Biochemist: The target is aspartate 1-decarboxylase, with the sequence MNITLLKSKIHRASVTEARLDYIGSISIDEKLLQASGILEYEKVQVVNVNNGARFETYTIATQEEGVVCLNGAAARLAEVGDKVIIMSYADFNEEEAKTFKPKVVFVDENNTATKITNYEKHGAIF

The starting minibinder is NVERLRQEIRELEGHIARVQQRIREQPGDEREHARERAEETEAAGGNLSPEQRAQFARDIRRDPRTMIQRKAQLAELQAELAKTRRALAAAQ

Computed backbone of the complex, before any changes:
């Protein structure tokens, strides 16, 4: 039996851009993708903390530092400056699920990672 | 169709108003903000006190790109509103 778990989360990133005329996606600073373990083109759920909007899209990596850009129709769901939670999920078998821990990334106002929780790597047990 | 276009116009108008308000609340020339930060760092000899670090962190919330991107978002919403109003007029 497979169980869907939170794989990774970027917590309260600031929307830096919203472009109606771009192809639908979310463009994210590659350093933030690397810190969170989210791949380019990975499906993510996005929740807008400011207005409660919730949608799914896929990621695009950008080299522009601190960028979180909502592209296409998603741009209607946010204003520049809104805070979003970006989450990826994965399916695990029961054995994987018992020990899996999500990676959670906290950011500052410039979308720079300030704290990364990675239960598999730190050697401390929660 | 007419009902859908009217709803879209209301949504765009609300969105535009919220973006305009955020632009009014975000002060300053982005170059002026960058100059202020540079001056504070120089005055501290490259070493900032805890209070200076806290002030610098608060000032960083005024990322120069934010104003540029809010204005870009506003322009796109205004163009979309104009397009939607023309579509409504044609449907009536």
């Amino acid at each position: 039996m497979n169980i869907t778990l939170l794989k990774s989360k970027i917590h309260r990133a600031s929307v830096t851009e919203a472009r109606l005329d771009y192809i639908g996606s979310i463009s994210i600073d590659e350093k933030l993708l690397q810190a969170s373990g989210i791949l380019e083109y990975e499906k993510v759920q996005v929740v807008n903390v400011n207005n409660g909007a919730r949608f799914e899209t896929y990621t695009i990596a950008t080299q522009e530092e601190g960028v979180v850009c909502l592209n296409g129709a998603a741009a209607r769901l946010a204003e520049v400056g809104d805070k979003v939670i970006i989450m990826s999920y994965a399916d695990f078998n029961e054995e994987e699920a018992k020990t899996f821990k999500p990676k959670v990334v906290f950011v500052d106002e410039n979308n720079t990672a300030t704290k990364i929780t990675n239960y598999e790597k730190h050697g401390a047990i929660f | 169709n007419v009902e859908r276009l009217r709803q879209e116009i209301r949504e765009l108008e609300g969105h535009i108003a919220r973006v305009q308000q955020r632009i009014r609340e975000q002060p300053g020339d982005e170059r002026e903000h960058a100059r202020e930060r540079a001056e504070e760092t120089e005055a501290a000899g490259g070493n900032l006190s805890p209070e200076q670090r806290a002030q610098f962190a608060r000032d960083i919330r005024r990322d120069p790109r934010t104003m540029i991107q809010r204005k870009a978002q506003l322009a796109e919403l205004q163009a979309e509103l104009a397009k939607t109003r023309r579509a409504l007029a044609a449907a009536q």

Structural biologist: Every structure described here, and every gain, loss or lack of change, is a computed estimate rather than a measurement.

Biochemist: The first round makes Q73M and E76W in the binder's second helix. What happens?

Structural biologist: Q73 hydrogen-bonds to the backbone of target A78 and V80, while E76 pairs with target R19 and bonds to the backbone of target L20. Replacing both is expected to hurt badly. No reliable pose emerges, perhaps because the hydrophobic replacements cannot reproduce those polar bonds.

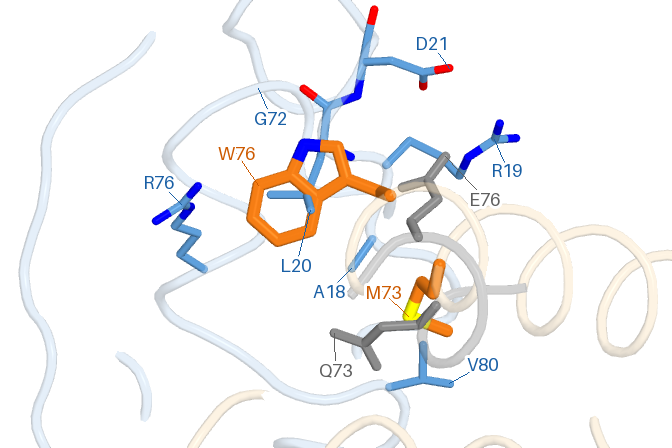
Q73M and E76W overlaid on the earlier pose, with old side chains gray, new ones orange, and target residues, including R19, L20 and V80, blue. Here and below, any dashes link polar atoms that lie close in one sampled model; the text counts only contacts that most of the models share.

Biochemist: What about R70N with L77W?

Structural biologist: R70 bonds to the backbone of target V80, and L77 grazes target L20. The pair is expected to hurt, and leaves the binder's placement uncertain. Asparagine may be too short, or tryptophan too bulky.

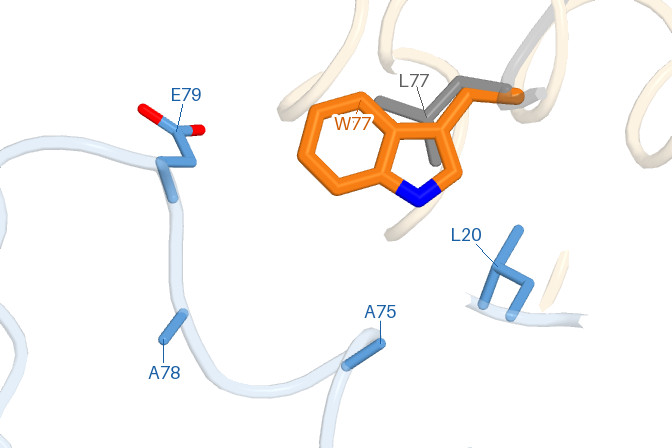
L77W near target L20, A75 and A78.

Biochemist: And R22H with E80D?

Structural biologist: R22, on the first helix, forms salt bridges with target E79 and D82, and binder E80 with target R76. These mutations are also expected to hurt. The pose is unclear, but mostly neutral histidine and shorter aspartate could both weaken charge pairing.

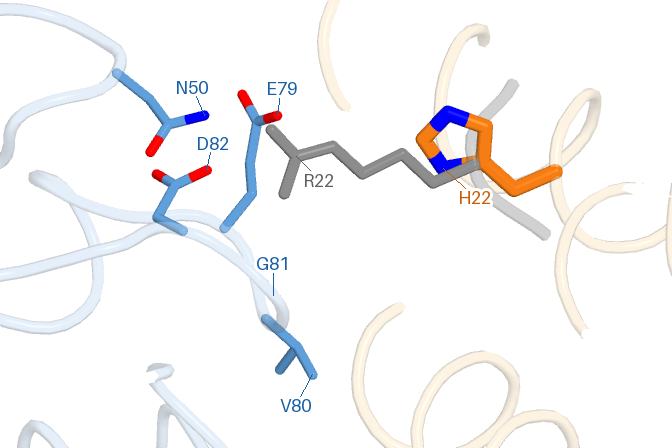
R22H overlaid on the earlier pose, near target E79 and D82.

Biochemist: How do Q69S and E76F fare?

Structural biologist: Q69 rests against target E17 and V80, and E76 engages target R19 and L20. Expect this to hurt greatly. No dependable arrangement appears, possibly because phenylalanine offers neither glutamate's charge nor its hydrogen bonding.

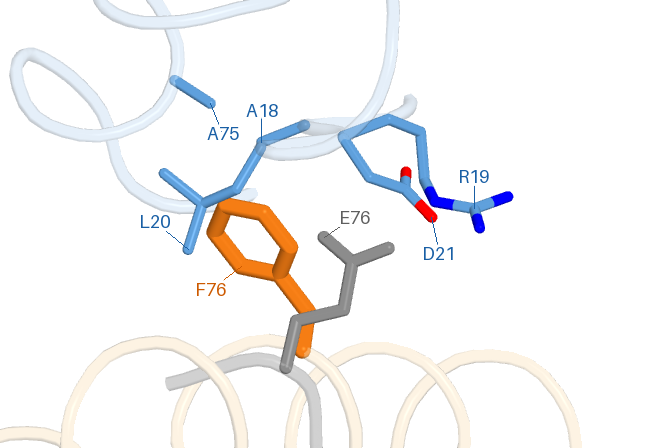
E76F overlaid on the earlier pose, near target R19 and L20.

Biochemist: What comes of R22L and R61K?

Structural biologist: R22 pairs with target E79 and D82, whereas R61 has no lasting target contact. The combination is expected to hurt severely, with the docking unresolved. Losing the positive charge at 22 is the likelier cause.

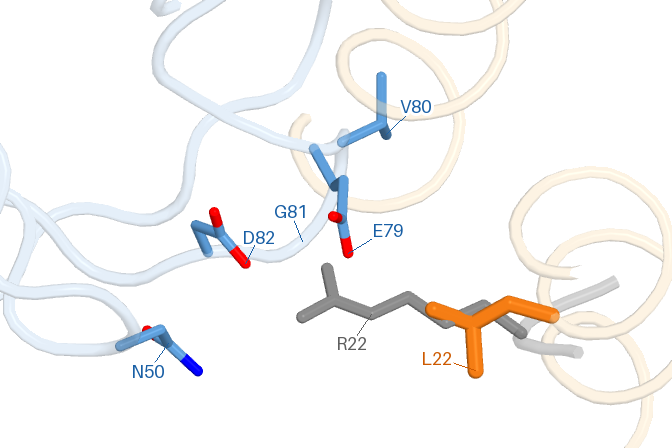
R22L overlaid on the earlier pose, near target E79 and D82.

Biochemist: And R22Y with E80A?

Structural biologist: The old residues bridge to target E79 and D82, and to target R76, respectively. Changing them is expected to hurt a great deal. There is no trustworthy pose, plausibly because both charges disappear. The starting sequence remains the best design so far.

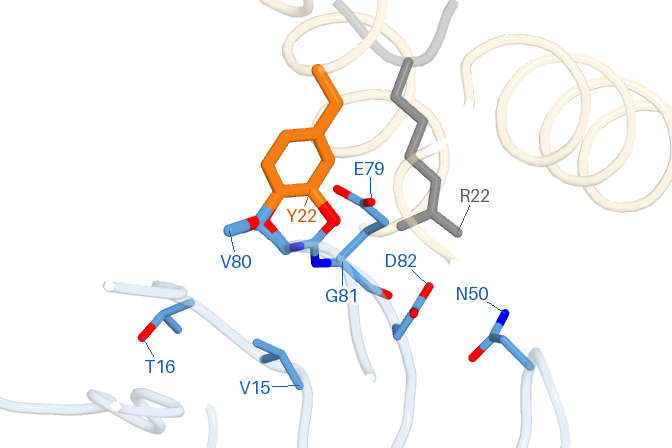
R22Y near target E79, V80 and D82.

Biochemist: What do D59S and A72V do?

Structural biologist: Neither old residue, both on the second helix, touches the target consistently. Together the mutations are expected to help greatly. S59 still makes no regular contact, but V72 now lies against target R19, perhaps covering the nonpolar stretch of its side chain. Neither mutation is tested alone, and both carry forward.

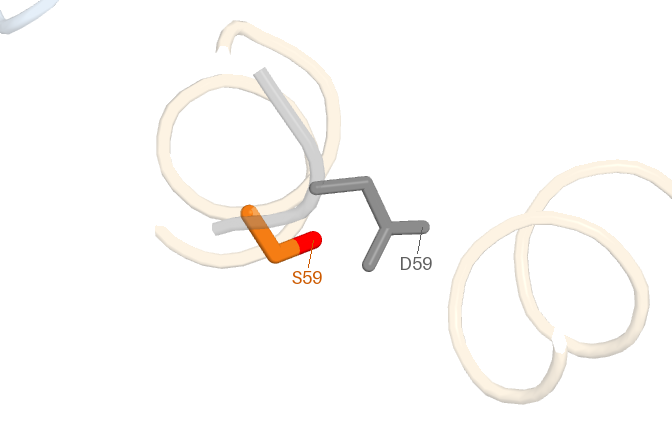
D59S, with no target residue close enough to show.

Biochemist: On that background, what about R18Q and E80P?

Structural biologist: R18 forms a salt bridge with target E79, as E80 does with target R76. This is expected to hurt badly. The binder has no clear placement, perhaps because both charges are lost and proline disturbs the helix.

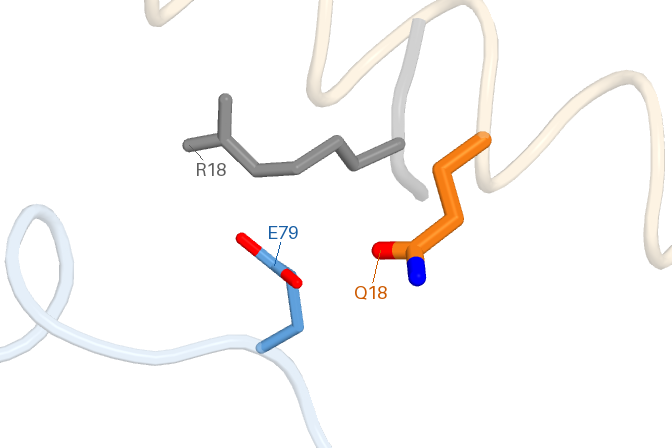
R18Q overlaid on the earlier pose, near target E79.

Biochemist: How about Q69N with E80R?

Structural biologist: Q69 touches target E17 and V80, and E80 pairs with target R76. The changes are expected to hurt considerably, and the pose is unreliable. Asparagine has less reach, and arginine might repel target R76.

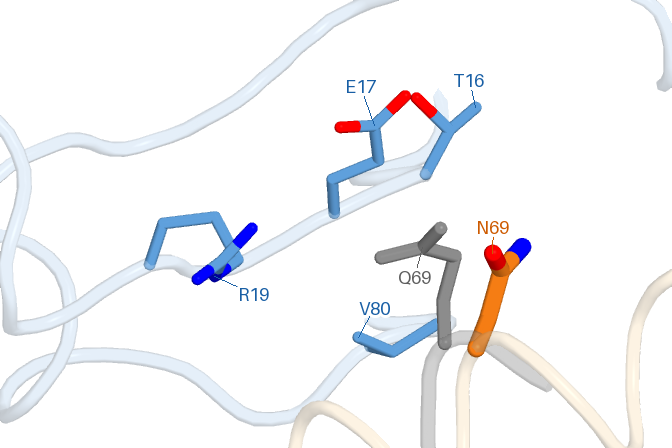
Q69N overlaid on the earlier pose, near target E17 and V80.

Biochemist: And R70K with V72W?

Structural biologist: R70 lies against target V80 and bonds to its backbone, while V72 touches target R19. Together they are expected to hurt greatly when mutated this way. Both replacements keep the packing, but K70 lacks the hydrogen bond, and binder R65 loses its bond to the backbone of target E65. New polar contacts elsewhere, with target E79 and E109, apparently cannot compensate. Arginine's geometry may matter beyond its charge, or tryptophan may fit poorly.

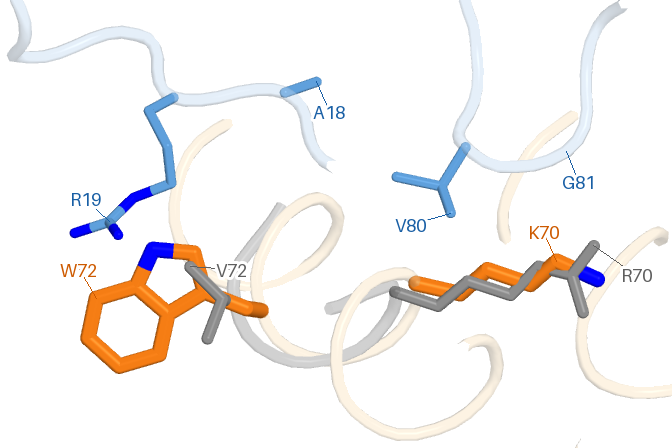
R70K and V72W near target R19 and V80.

Biochemist: What follows from E76L and E80T?

Structural biologist: These glutamates pair with target R19 and R76, respectively. Swapping them is expected to hurt severely. The docking is uncertain, but neutral side chains presumably suit those arginines less well.

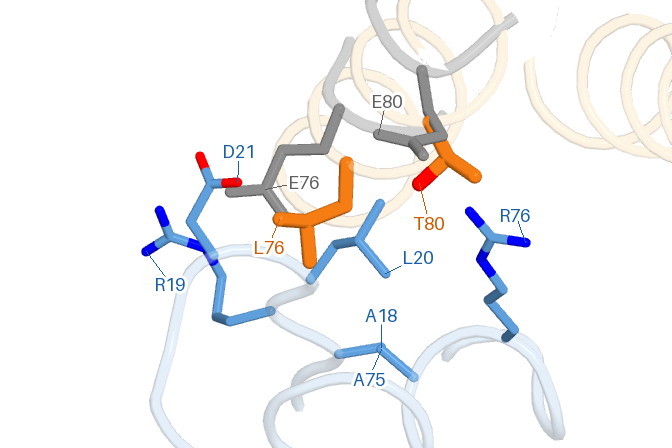
E76L and E80T overlaid on the earlier pose, near target R19, L20 and R76.

Biochemist: What about Q69G with E76D?

Structural biologist: Q69 meets target E17 and V80, and E76 reaches target R19 and the L20 backbone. This too is expected to hurt badly, with no settled pose. Aspartate keeps the charge but may fall short, while glycine removes packing and tends to destabilize helices.

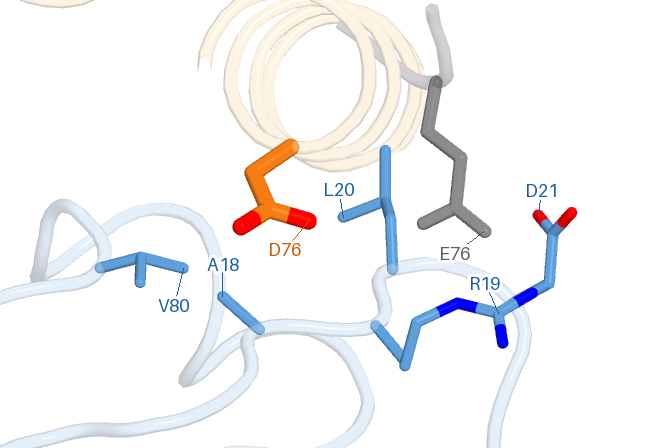
E76D overlaid on the earlier pose, near target R19, L20 and D21.

Biochemist: And E8Q with R18P?

Structural biologist: In the best design so far, E8 only brushes target R76, while R18 pairs with target E79. Expect the mutations to hurt a great deal. No convincing pose appears; proline removes the charge and probably distorts the first helix.

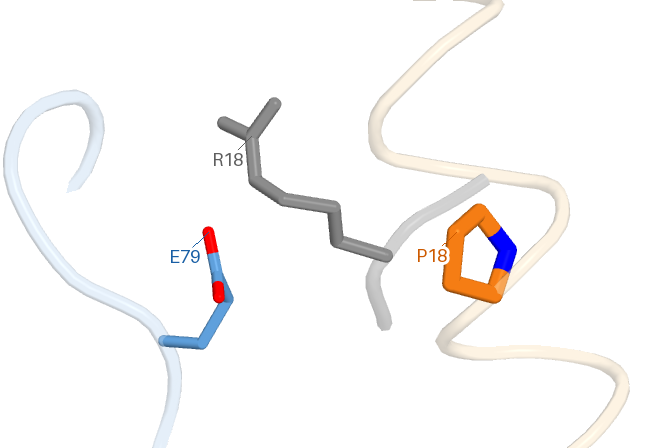
R18P overlaid on the earlier pose, near target E79.

Biochemist: How do R22T and Q69R fare?

Structural biologist: R22 engages target E79, D82 and the V80 backbone, and Q69 touches target E17 and V80. They are expected to hurt greatly. The placement is unresolved, though short, neutral threonine seems unlikely to replace R22's bonds.

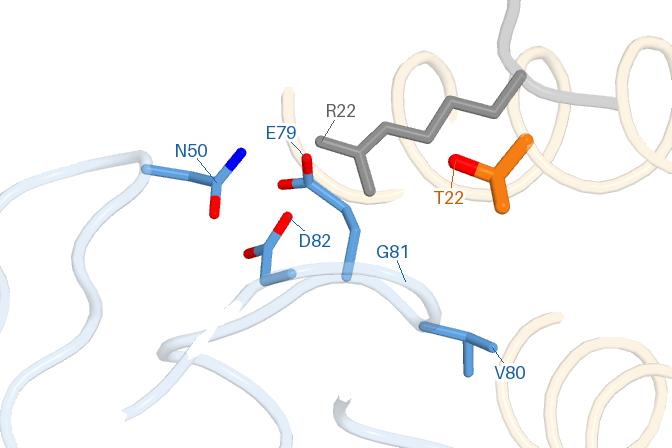
R22T overlaid on the earlier pose, near target E79, V80 and D82.

Biochemist: What happens with D29E and P64K?

Structural biologist: Neither D29, on the first helix, nor P64, on the second, has a lasting target contact. The pair is expected to help greatly, and both carry forward. The new residues make no regular contact either, but binder R62 now touches target E109 and hydrogen-bonds to target N110. Meanwhile, binder R65 loses its bond to target E65, and binder E80 its salt bridge with target R76. Removing proline may steady the helix, though the contacts alone do not explain the gain.

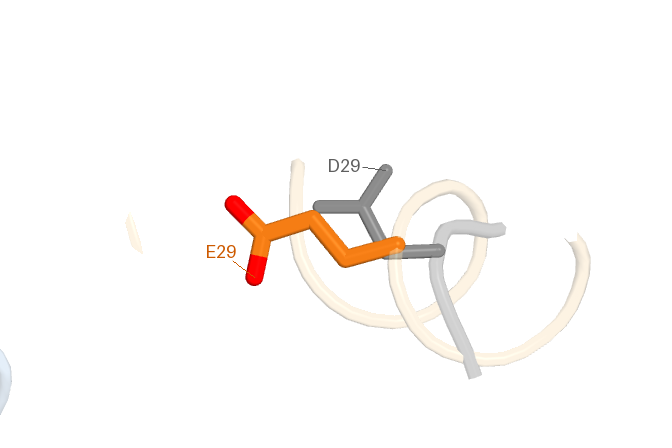
D29E, with no target residue close enough to show.

Biochemist: From there, what about Q69G with V72E?

Structural biologist: Q69 now rests against target T16, E17 and V80, and V72 against target R19. The combination is expected to hurt. G69 only grazes target T16 and V80, while E72 forms a salt bridge with target R19 but sits near negatively charged target E17. Among other shifts, binder R62 loses its bond to target N110. Lost packing and repulsion may outweigh the new bridge.

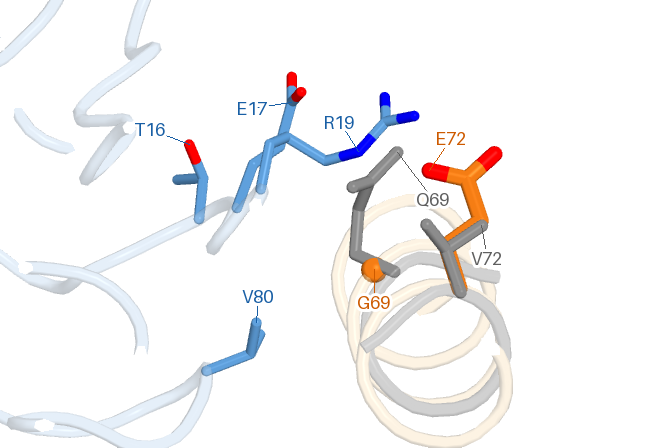
Q69G and V72E near target T16, E17, R19 and V80.

Biochemist: Which design is best overall?

Structural biologist: The one carrying D29E, D59S, P64K and A72V, predicted to be far better than the start, with a confidently modelled interface: NVERLRQEIRELEGHIARVQQRIREQPGEEREHARERAEETEAAGGNLSPEQRAQFARSIRRDKRTMIQRKVQLAELQAELAKTRRALAAAQ

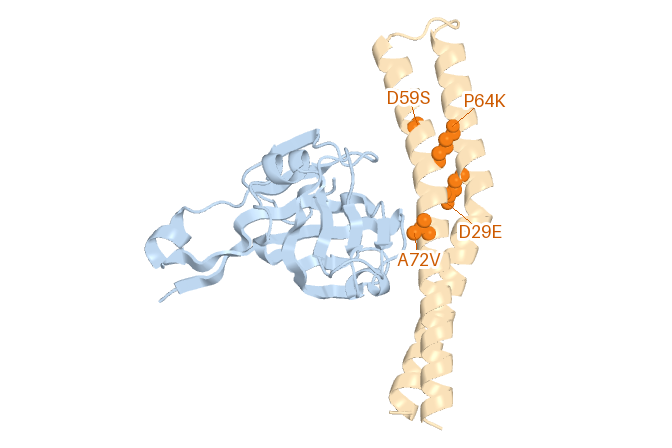
The whole final complex, with the target pale blue, the binder pale orange and the mutated side chains as orange spheres.

Biochemist: So what does this target want from a binder?

Structural biologist: On the binder's first helix, the predictions favor arginines at 18 and 22 facing target E79, with H15 and V19 packed alongside, and E8 and L12 meeting target R76. On the second, they favor R70, Q73 and E76 hydrogen-bonding to the target backbone, with E76 also pairing with target R19. Glutamine at 69 and compact, nonpolar valine at 72 supply packing, and R62 reaches target E109 and N110. Binder E80 ends up against target L20, so its salt bridge appears dispensable.

The predictions disfavor neutralizing R18 or R22, making position 76 hydrophobic, shortening the side chains that reach the target backbone, and putting proline or glycine into the contacting helices. Because the mutations all come in pairs, each preference for a single position remains an inference.